The binder covers a patch on a heavy metal transporter from the Patescibacteria group, where a helix runs beside a strand and the adjoining loops. The patch offers nonpolar side chains, exposed backbone and several acidic residues.

The target sequence is: MFNLLKKKQVGEQVTFTISGMHCVSCSMNIDGELEDLPGVVSAETSYAAGKSVVIFDSQKVSSEKIKSVIDSLGYTAVKSTSSSH

The starting design, a 68-residue minibinder, is: MTKAEVVELVRRELPPEHAAEAIAAMLEIMDNGLSDEETDEIYRELRRKFRKERKALRRIFLKVLAGR

Modelled complex:
Amino acid sequence: MFNLLKKKQVGEQVTFTISGMHCVSCSMNIDGELEDLPGVVSAETSYAAGKSVVIFDSQKVSSEKIKSVIDSLGYTAVKSTSSSH
Amino acid sequence: MTKAEVVELVRRELPPEHAAEAIAAMLEIMDNGLSDEETDEIYRELRRKFRKERKALRRIFLKVLAGR
């Protein structure tokens, strides 16, 4: 298969439930780290909701890698959605 | 950070057409001692509204929150 399946697809979406965010700047730091990660298209972490919605290119990064990055910042990320949008 | 410093930071980081609204939001947070939940709501509203400036908005908020 060549690039004939290339679409205007933003990427895959994963949602994490985040524990350990003690202030609003925590969510901003998570967004920053994920947005700097190669393969992540966008990250939207809500302090109030305790969730992070991440759009990523599955060919460059995995949801497991994204989780490990969040965990390394000192939080606990639990994947809450399997695959489809 | 002083209010004057916040105004200068916002004007440096954002285009003029968006700076006034962001300045008003930052001064409201500083003046009223808004909760983290209230601050999160304002931050996310601005990110949705100024989609091209999301990284700049994050830098501004983090610097102001760290300096208050």
């Amino acid at each position: 298969m060549f690039n004939l399946l290339k679409k205007k697809q933003v990427g895959e979406q994963v949602t994490f439930t985040i524990s350990g965010m003690h202030c609003v700047s925590c969510s901003m730091n998570i967004d920053g780290e994920l947005e700097d990660l190669p393969g992540v298209v966008s990250a939207e972490t809500s302090y109030a909701a305790g969730k992070s919605v991440v759009i990523f290119d599955s060919q460059k990064v995995s949801s497991e890698k994204i989780k490990s990055v969040i965990d390394s910042l000192g939080y606990t990320a639990v994947k809450s959605t399997s695959s489809s949008h | 950070m002083t209010k004057a410093e916040v105004v200068e930071l916002v004007r440096r980081e954002l285009p003029p057409e968006h700076a006034a609204e962001a300045i008003a939001a930052m001064l409201e947070i500083m003046d009223n001692g808004l909760s983290d939940e209230e601050t999160d709501e304002i931050y996310r509203e601005l990110r949705r509204k100024f989609r091209k400036e999301r990284k700049a908005l994050r830098r501004i908020f983090l610097k102001v929150l760290a300096g208050r």

Every structure and outcome described here reflects a computed prediction of the interface, not a laboratory measurement.

The binder meets the target with its third and fourth helices. Binder D36, T39 and D40 gather around target V24, while binder Y43, R58, F61, L62 and L65 surround target M28. Binder R44 forms a salt bridge with target E44, and binder R47 and R58 do so with target E35. Each variant is made from, and compared with, the working design, meaning the best one so far.

If Y to V at position 43, R to W at position 44 and L to I at position 62 were made together, predicted binding would be compromised. In the working design, Y43 and L62 lie against target M28, and R44 pairs with target E44. The variant has no reliable placement on the target, so its contacts cannot be read. A lost aromatic ring, a bulky tryptophan and two beta-branched side chains in helices are all plausible costs. The starting design stays.

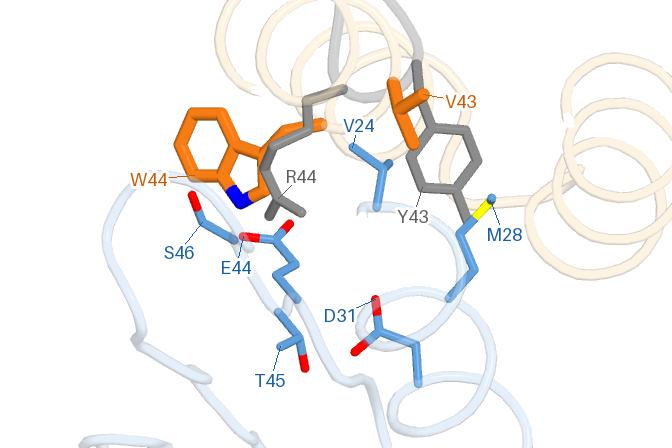
R to W at position 44 and Y to V at position 43 near target M28, E44 and S46, with old side chains gray, new ones orange and target residues blue. Only one of the repeated predictions is pictured each time, with dashes for its possible hydrogen bonds; a bond that most other predictions lack is treated as absent in the text.

Modelled binding after A to G at position 20 is on par with that of the working design. Neither residue makes lasting contact with the target from this site in the second helix. Binder R44 loses its hydrogen bond to the backbone of target T45, at no evident cost. A tie does not displace the working design, so alanine stays.

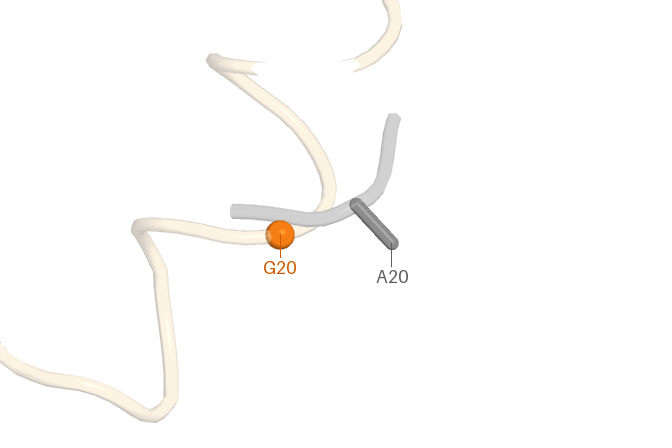
A to G at position 20, with no target residue close enough to draw.

For the variant with Y to L at position 43, L to I at position 62 and L to N at position 65, the computed strength of binding shrinks. Binder L43 still reaches target M28, but positions 62 and 65 let go of it: I62 only grazes target N29, and N65 only grazes target S25. Binder R47 and F61 gain some packing, while D36 and R47 lose hydrogen bonds to the target backbone. Thinner nonpolar cover on the methionine is a likely cause, though no single substitution can be blamed. None is kept.

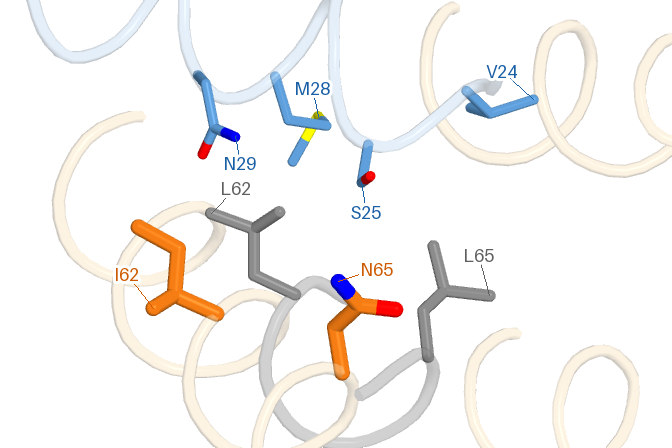
L to I at position 62 and L to N at position 65, beside target S25, M28 and N29.

As for D to N at position 36, D to E at position 40 and F to K at position 61, the binder is predicted to end up binding far worse. Binder D36 normally hydrogen bonds to the backbone of target V24, D40 does the same with target Y47 and A48, and F61 rests on target M28. No dependable arrangement emerges for the variant, which is dropped. Altering both aspartates may disturb those bonds, and lysine brings a charge to a nonpolar contact.

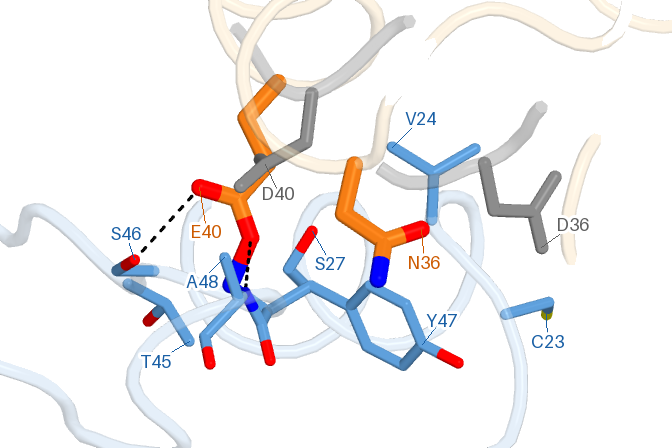
D to E at position 40 and D to N at position 36, beside target C23, V24, Y47 and A48.

Carrying R to V at position 54, the binder is expected to bind like the working design. The arginine, in the fourth helix, has no stable partner on the target, and valine merely brushes target E35. Packing against target E44 passes from binder R44 to R47, and binder L65 picks up target S25. These shifts bring no net benefit, so arginine remains.

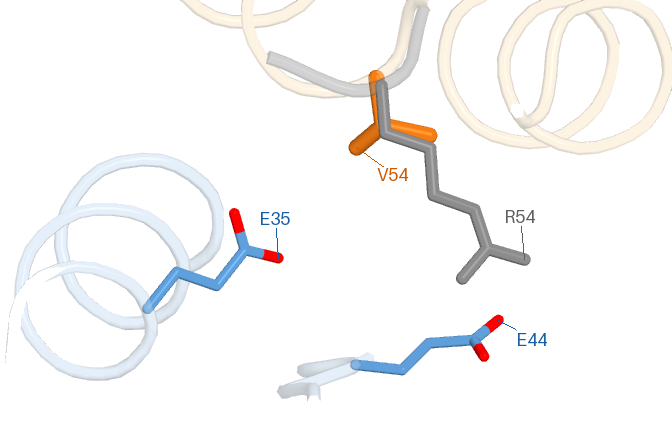
R to V at position 54, with target E35 and E44.

If R to L at position 54, L to I at position 62 and L to D at position 65 were combined, modelled binding would suffer. The leucines at 62 and 65 both touch target M28 beforehand; afterward, the binder's placement is too uncertain to assign contacts. Aspartate at 65 is a reasonable suspect, since a carboxylate is costly to shield from water against a methionine, but it is not tested alone. The variant is set aside.

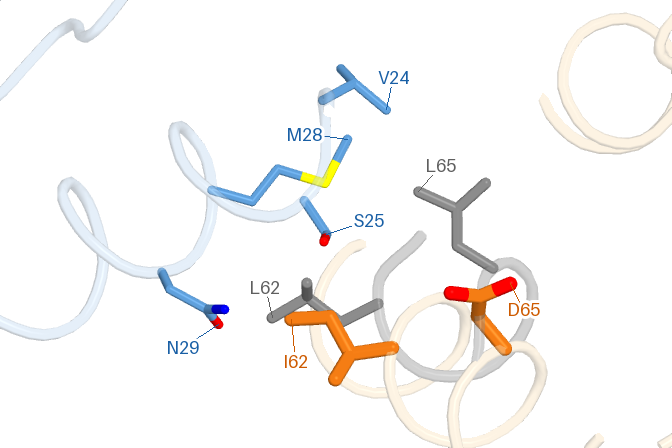
L to D at position 65 and L to I at position 62, laid onto the earlier design's pose beside target V24, S25, M28 and N29.

Predicted binding after E to L at position 37 matches that of the working design. This third-helix glutamate only skims target Y47, whereas leucine settles against target Y47 and A48. Meanwhile, binder R44 loses its packing on target E44 and its bond to the backbone of target T45. The gain and losses may cancel, or all may be minor. Leucine is not adopted.

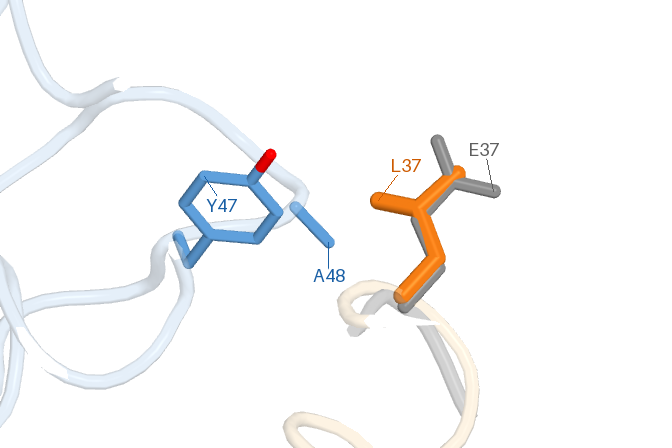
E to L at position 37, next to target Y47 and A48.

For the variant with K to E at position 63, the computed strength of binding persists. Although it sits next to binder L62 in the fourth helix, this position does not engage the target with either charge, which probably explains the tolerance. The bond from binder R44 to target T45 again disappears without penalty. Lysine stays.

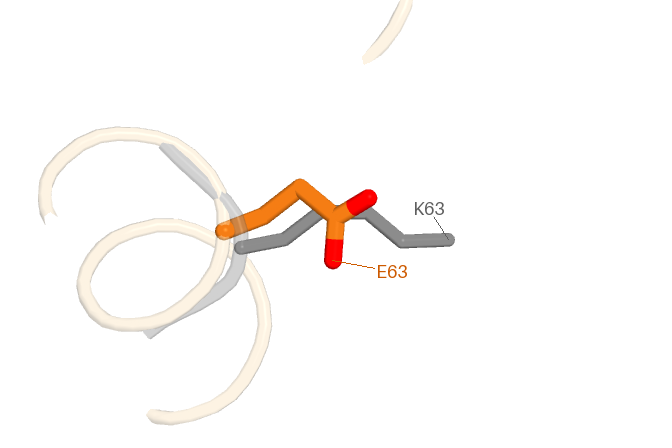
K to E at position 63, with no target residue in range.

As for R to A at position 54, the binder is modelled as binding about as well as before. Neither side chain holds on to the target, and binder R44 once more gives up its bond to target T45. Together with the valine variant, this suggests that R54 contributes little in this setting. The working design is unchanged.

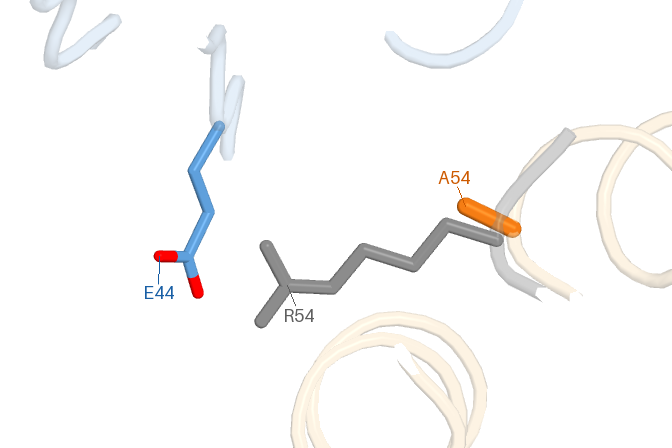
R to A at position 54, with target E44.

Carrying R to L at position 44, the binder is predicted to bind better than the working design. Leucine keeps the arginine's packing against target E44 and S46 but gives up the salt bridge and the bond to target T45. Nearby, binder D40 gains packing against target S46, and binder Y43 gains a hydrogen bond to target D31. An exposed salt bridge often earns little because water competes for both charges, and a compact, helix-friendly leucine may let its neighbors seat better. This variant becomes the working design.

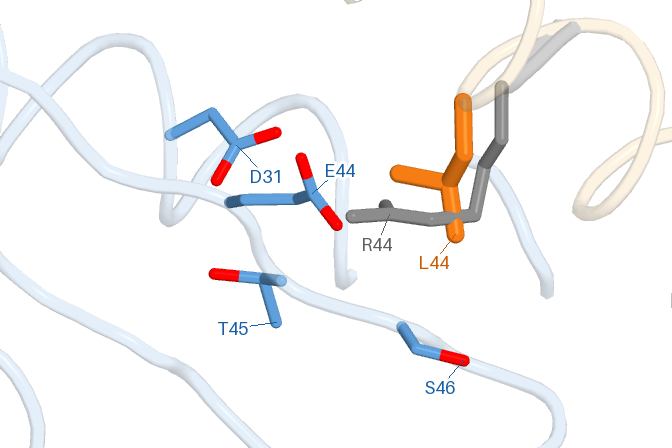
R to L at position 44, with target D31, E44, T45 and S46.

If L to F at position 62 were made, binding would be expected to weaken. Phenylalanine keeps the leucine's contacts with target S25 and M28 and adds target N29, but binder T39 loses touch with target V24. The larger ring may nudge the binder out of position, so an added contact need not be a net gain. Leucine is retained.

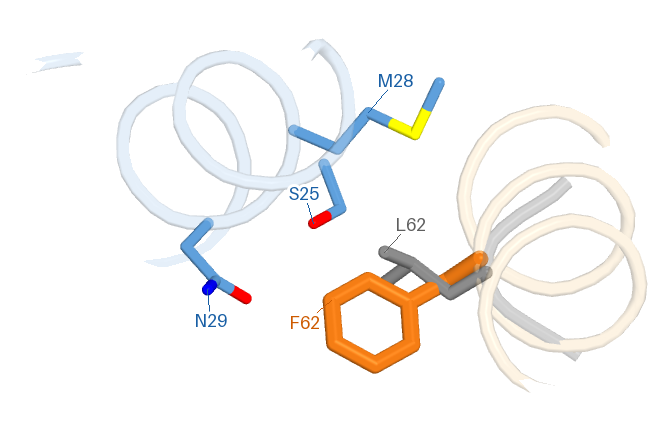
L to F at position 62, against target S25, M28 and N29.

Computed binding after D to S at position 40, R to M at position 48 and L to K at position 62 is worse than that of the working design. Binder D40 hydrogen bonds to target S46 and to the backbone of target Y47 and A48, whereas serine hardly reaches them. Methionine forfeits the salt bridge between binder R48 and target E44, and binder L44 also slips off that glutamate. Lysine keeps target M28 and trades target S25 for a hydrogen bond to target N29. The lost polar contacts probably outweigh the new one, and all three substitutions are discarded.

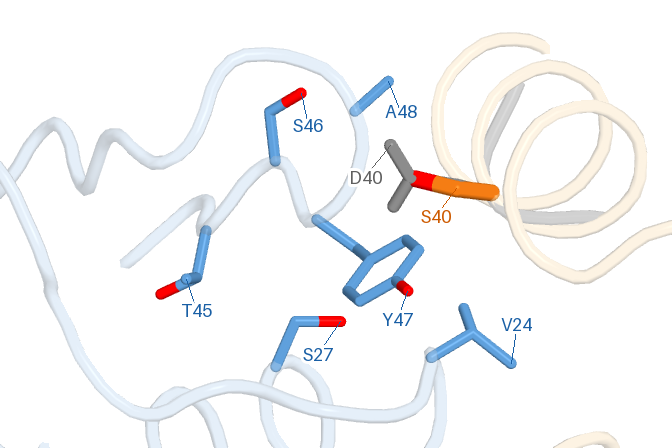
D to S at position 40, near target V24, S46, Y47 and A48.

For the variant with D to E at position 40, L to M at position 44 and R to K at position 58, the predicted strength of binding shrinks sharply. Glutamate preserves the bonds to the target backbone but loses the one to target S46. Methionine touches target S46 but no longer E44, and lysine touches target M28 but no longer G32. Binder Y43 also loses its bond to target D31. Each substitution looks conservative, yet together they seem to spoil a fit that depends on length and shape. None goes forward.

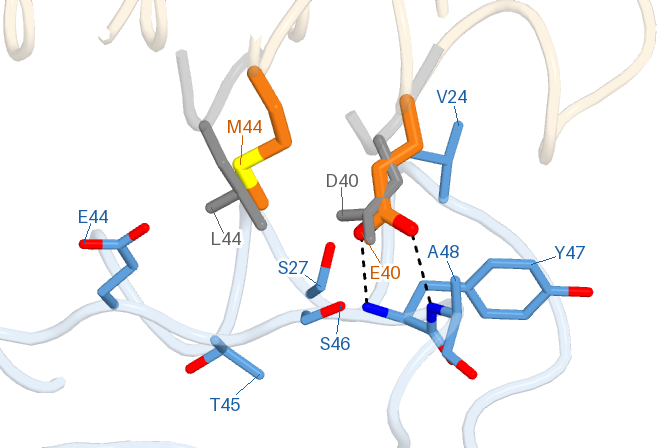
D to E at position 40 and L to M at position 44, with target V24, E44, S46, Y47 and A48.

As for T to S at position 2, N to E at position 32 and K to S at position 52, the binder ends up with better modelled binding. Positions 2 and 52 lie in loops and position 32 in the second helix, and none has a lasting target contact before or after. Elsewhere, binder R54 gains a hydrogen bond to the backbone of target A43, and binder R58 gains packing against target D31. The effect appears indirect and cannot be assigned to one substitution. All three join the working design.

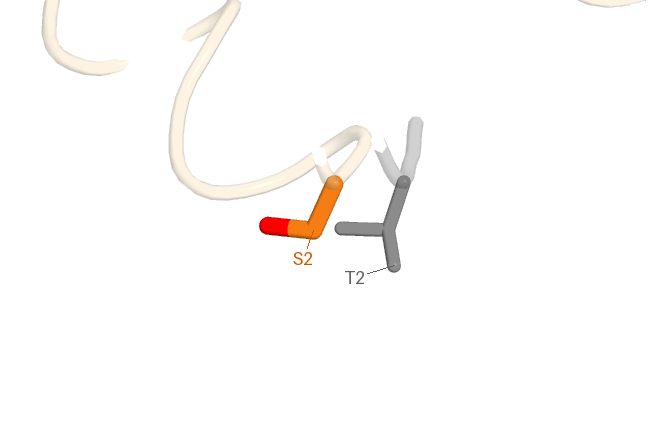
T to S at position 2, with no target residue near enough to show.

Carrying D to H at position 40, the binder is expected to bind far worse than the working design. Histidine touches target V24 and M28 and hydrogen bonds to target S27, but abandons the bonds to target S46, Y47 and A48. Binder D36 and T39 lose contacts as well. Here position 40 is tested alone, and the inference is that a short carboxylate fits the target's hydroxyl and backbone groups in a way the bulkier ring cannot. Aspartate stays.

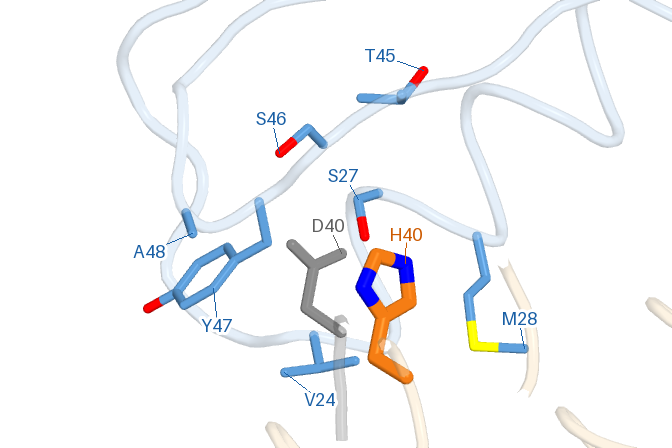
D to H at position 40, among target V24, S27, M28, S46, Y47 and A48.

If M to I at position 30 were made, predicted binding would improve. Neither residue steadily touches the target from this site in the second helix, and no contact changes elsewhere, so the contacts do not explain the result. An effect on the binder's own packing is one possibility. Isoleucine is carried into the working design.

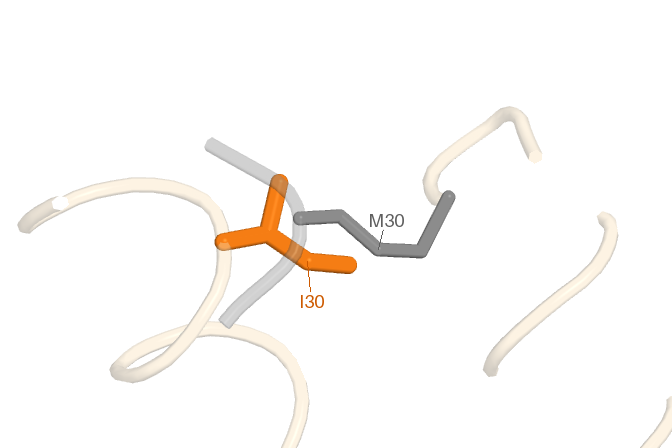
M to I at position 30, with no target residue close by.

Modelled binding after T to I at position 39 is level with that of the working design. Both beta-branched side chains lean on target V24, suggesting that the threonine hydroxyl is dispensable here. Binder R48 loses packing against target E44, and binder K55 loses a salt bridge with target D36. Threonine is kept.

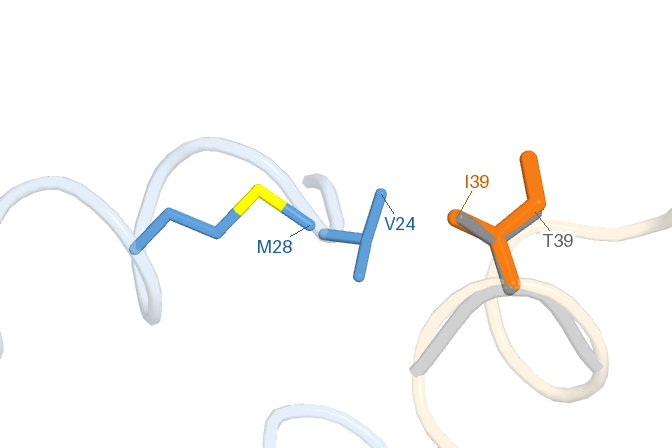
T to I at position 39, beside target V24 and M28.

For the variant with V to I at position 6, E to K at position 17 and A to G at position 20, the computed strength of binding holds. These positions lie in the first and second helices and make no persistent target contact in either form, which fits the unchanged outcome. The substitutions are not taken up.

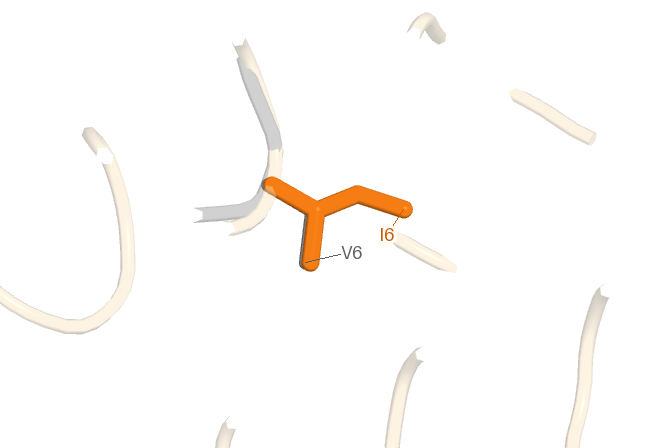
V to I at position 6, with no target residue within drawing distance.

The best design overall carries T to S at position 2, M to I at position 30, N to E at position 32, R to L at position 44 and K to S at position 52. It is predicted to bind far better than the starting design, and its interface is modelled with confidence.

Its sequence is: MSKAEVVELVRRELPPEHAAEAIAAMLEIIDEGLSDEETDEIYLELRRKFRSERKALRRIFLKVLAGR

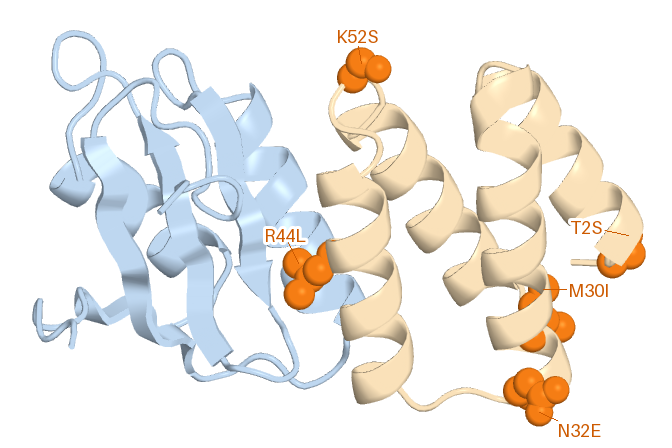
The whole final complex, with the target pale blue, the binder pale orange and side chains that differ from the start as orange spheres.

Against this target, the predictions favor an aspartate at binder position 40, bonded to target S46 and the backbone of target Y47 and A48. Beside it, binder D36 holds the backbone of target V24, and either threonine or isoleucine serves at position 39. They also favor aromatic and aliphatic cover for target M28, supplied by binder Y43, F61, L62 and L65, and leucine over arginine at position 44. In the best model, positive side chains meet the target's acids: binder R47 pairs with target D31 and E35, R58 with target E35, R48 with target E44 and K55 with target D36. Positions away from the interface deserve attention too, as isoleucine at 30 shows.

The predictions argue most directly against histidine at position 40 and phenylalanine at position 62. With less certainty, because these substitutions come only in groups, they also discourage serine or glutamate at 40, smaller side chains at 43, isoleucine at 62, and polar or charged residues at 61, 62 and 65, where the binder covers the target's methionine.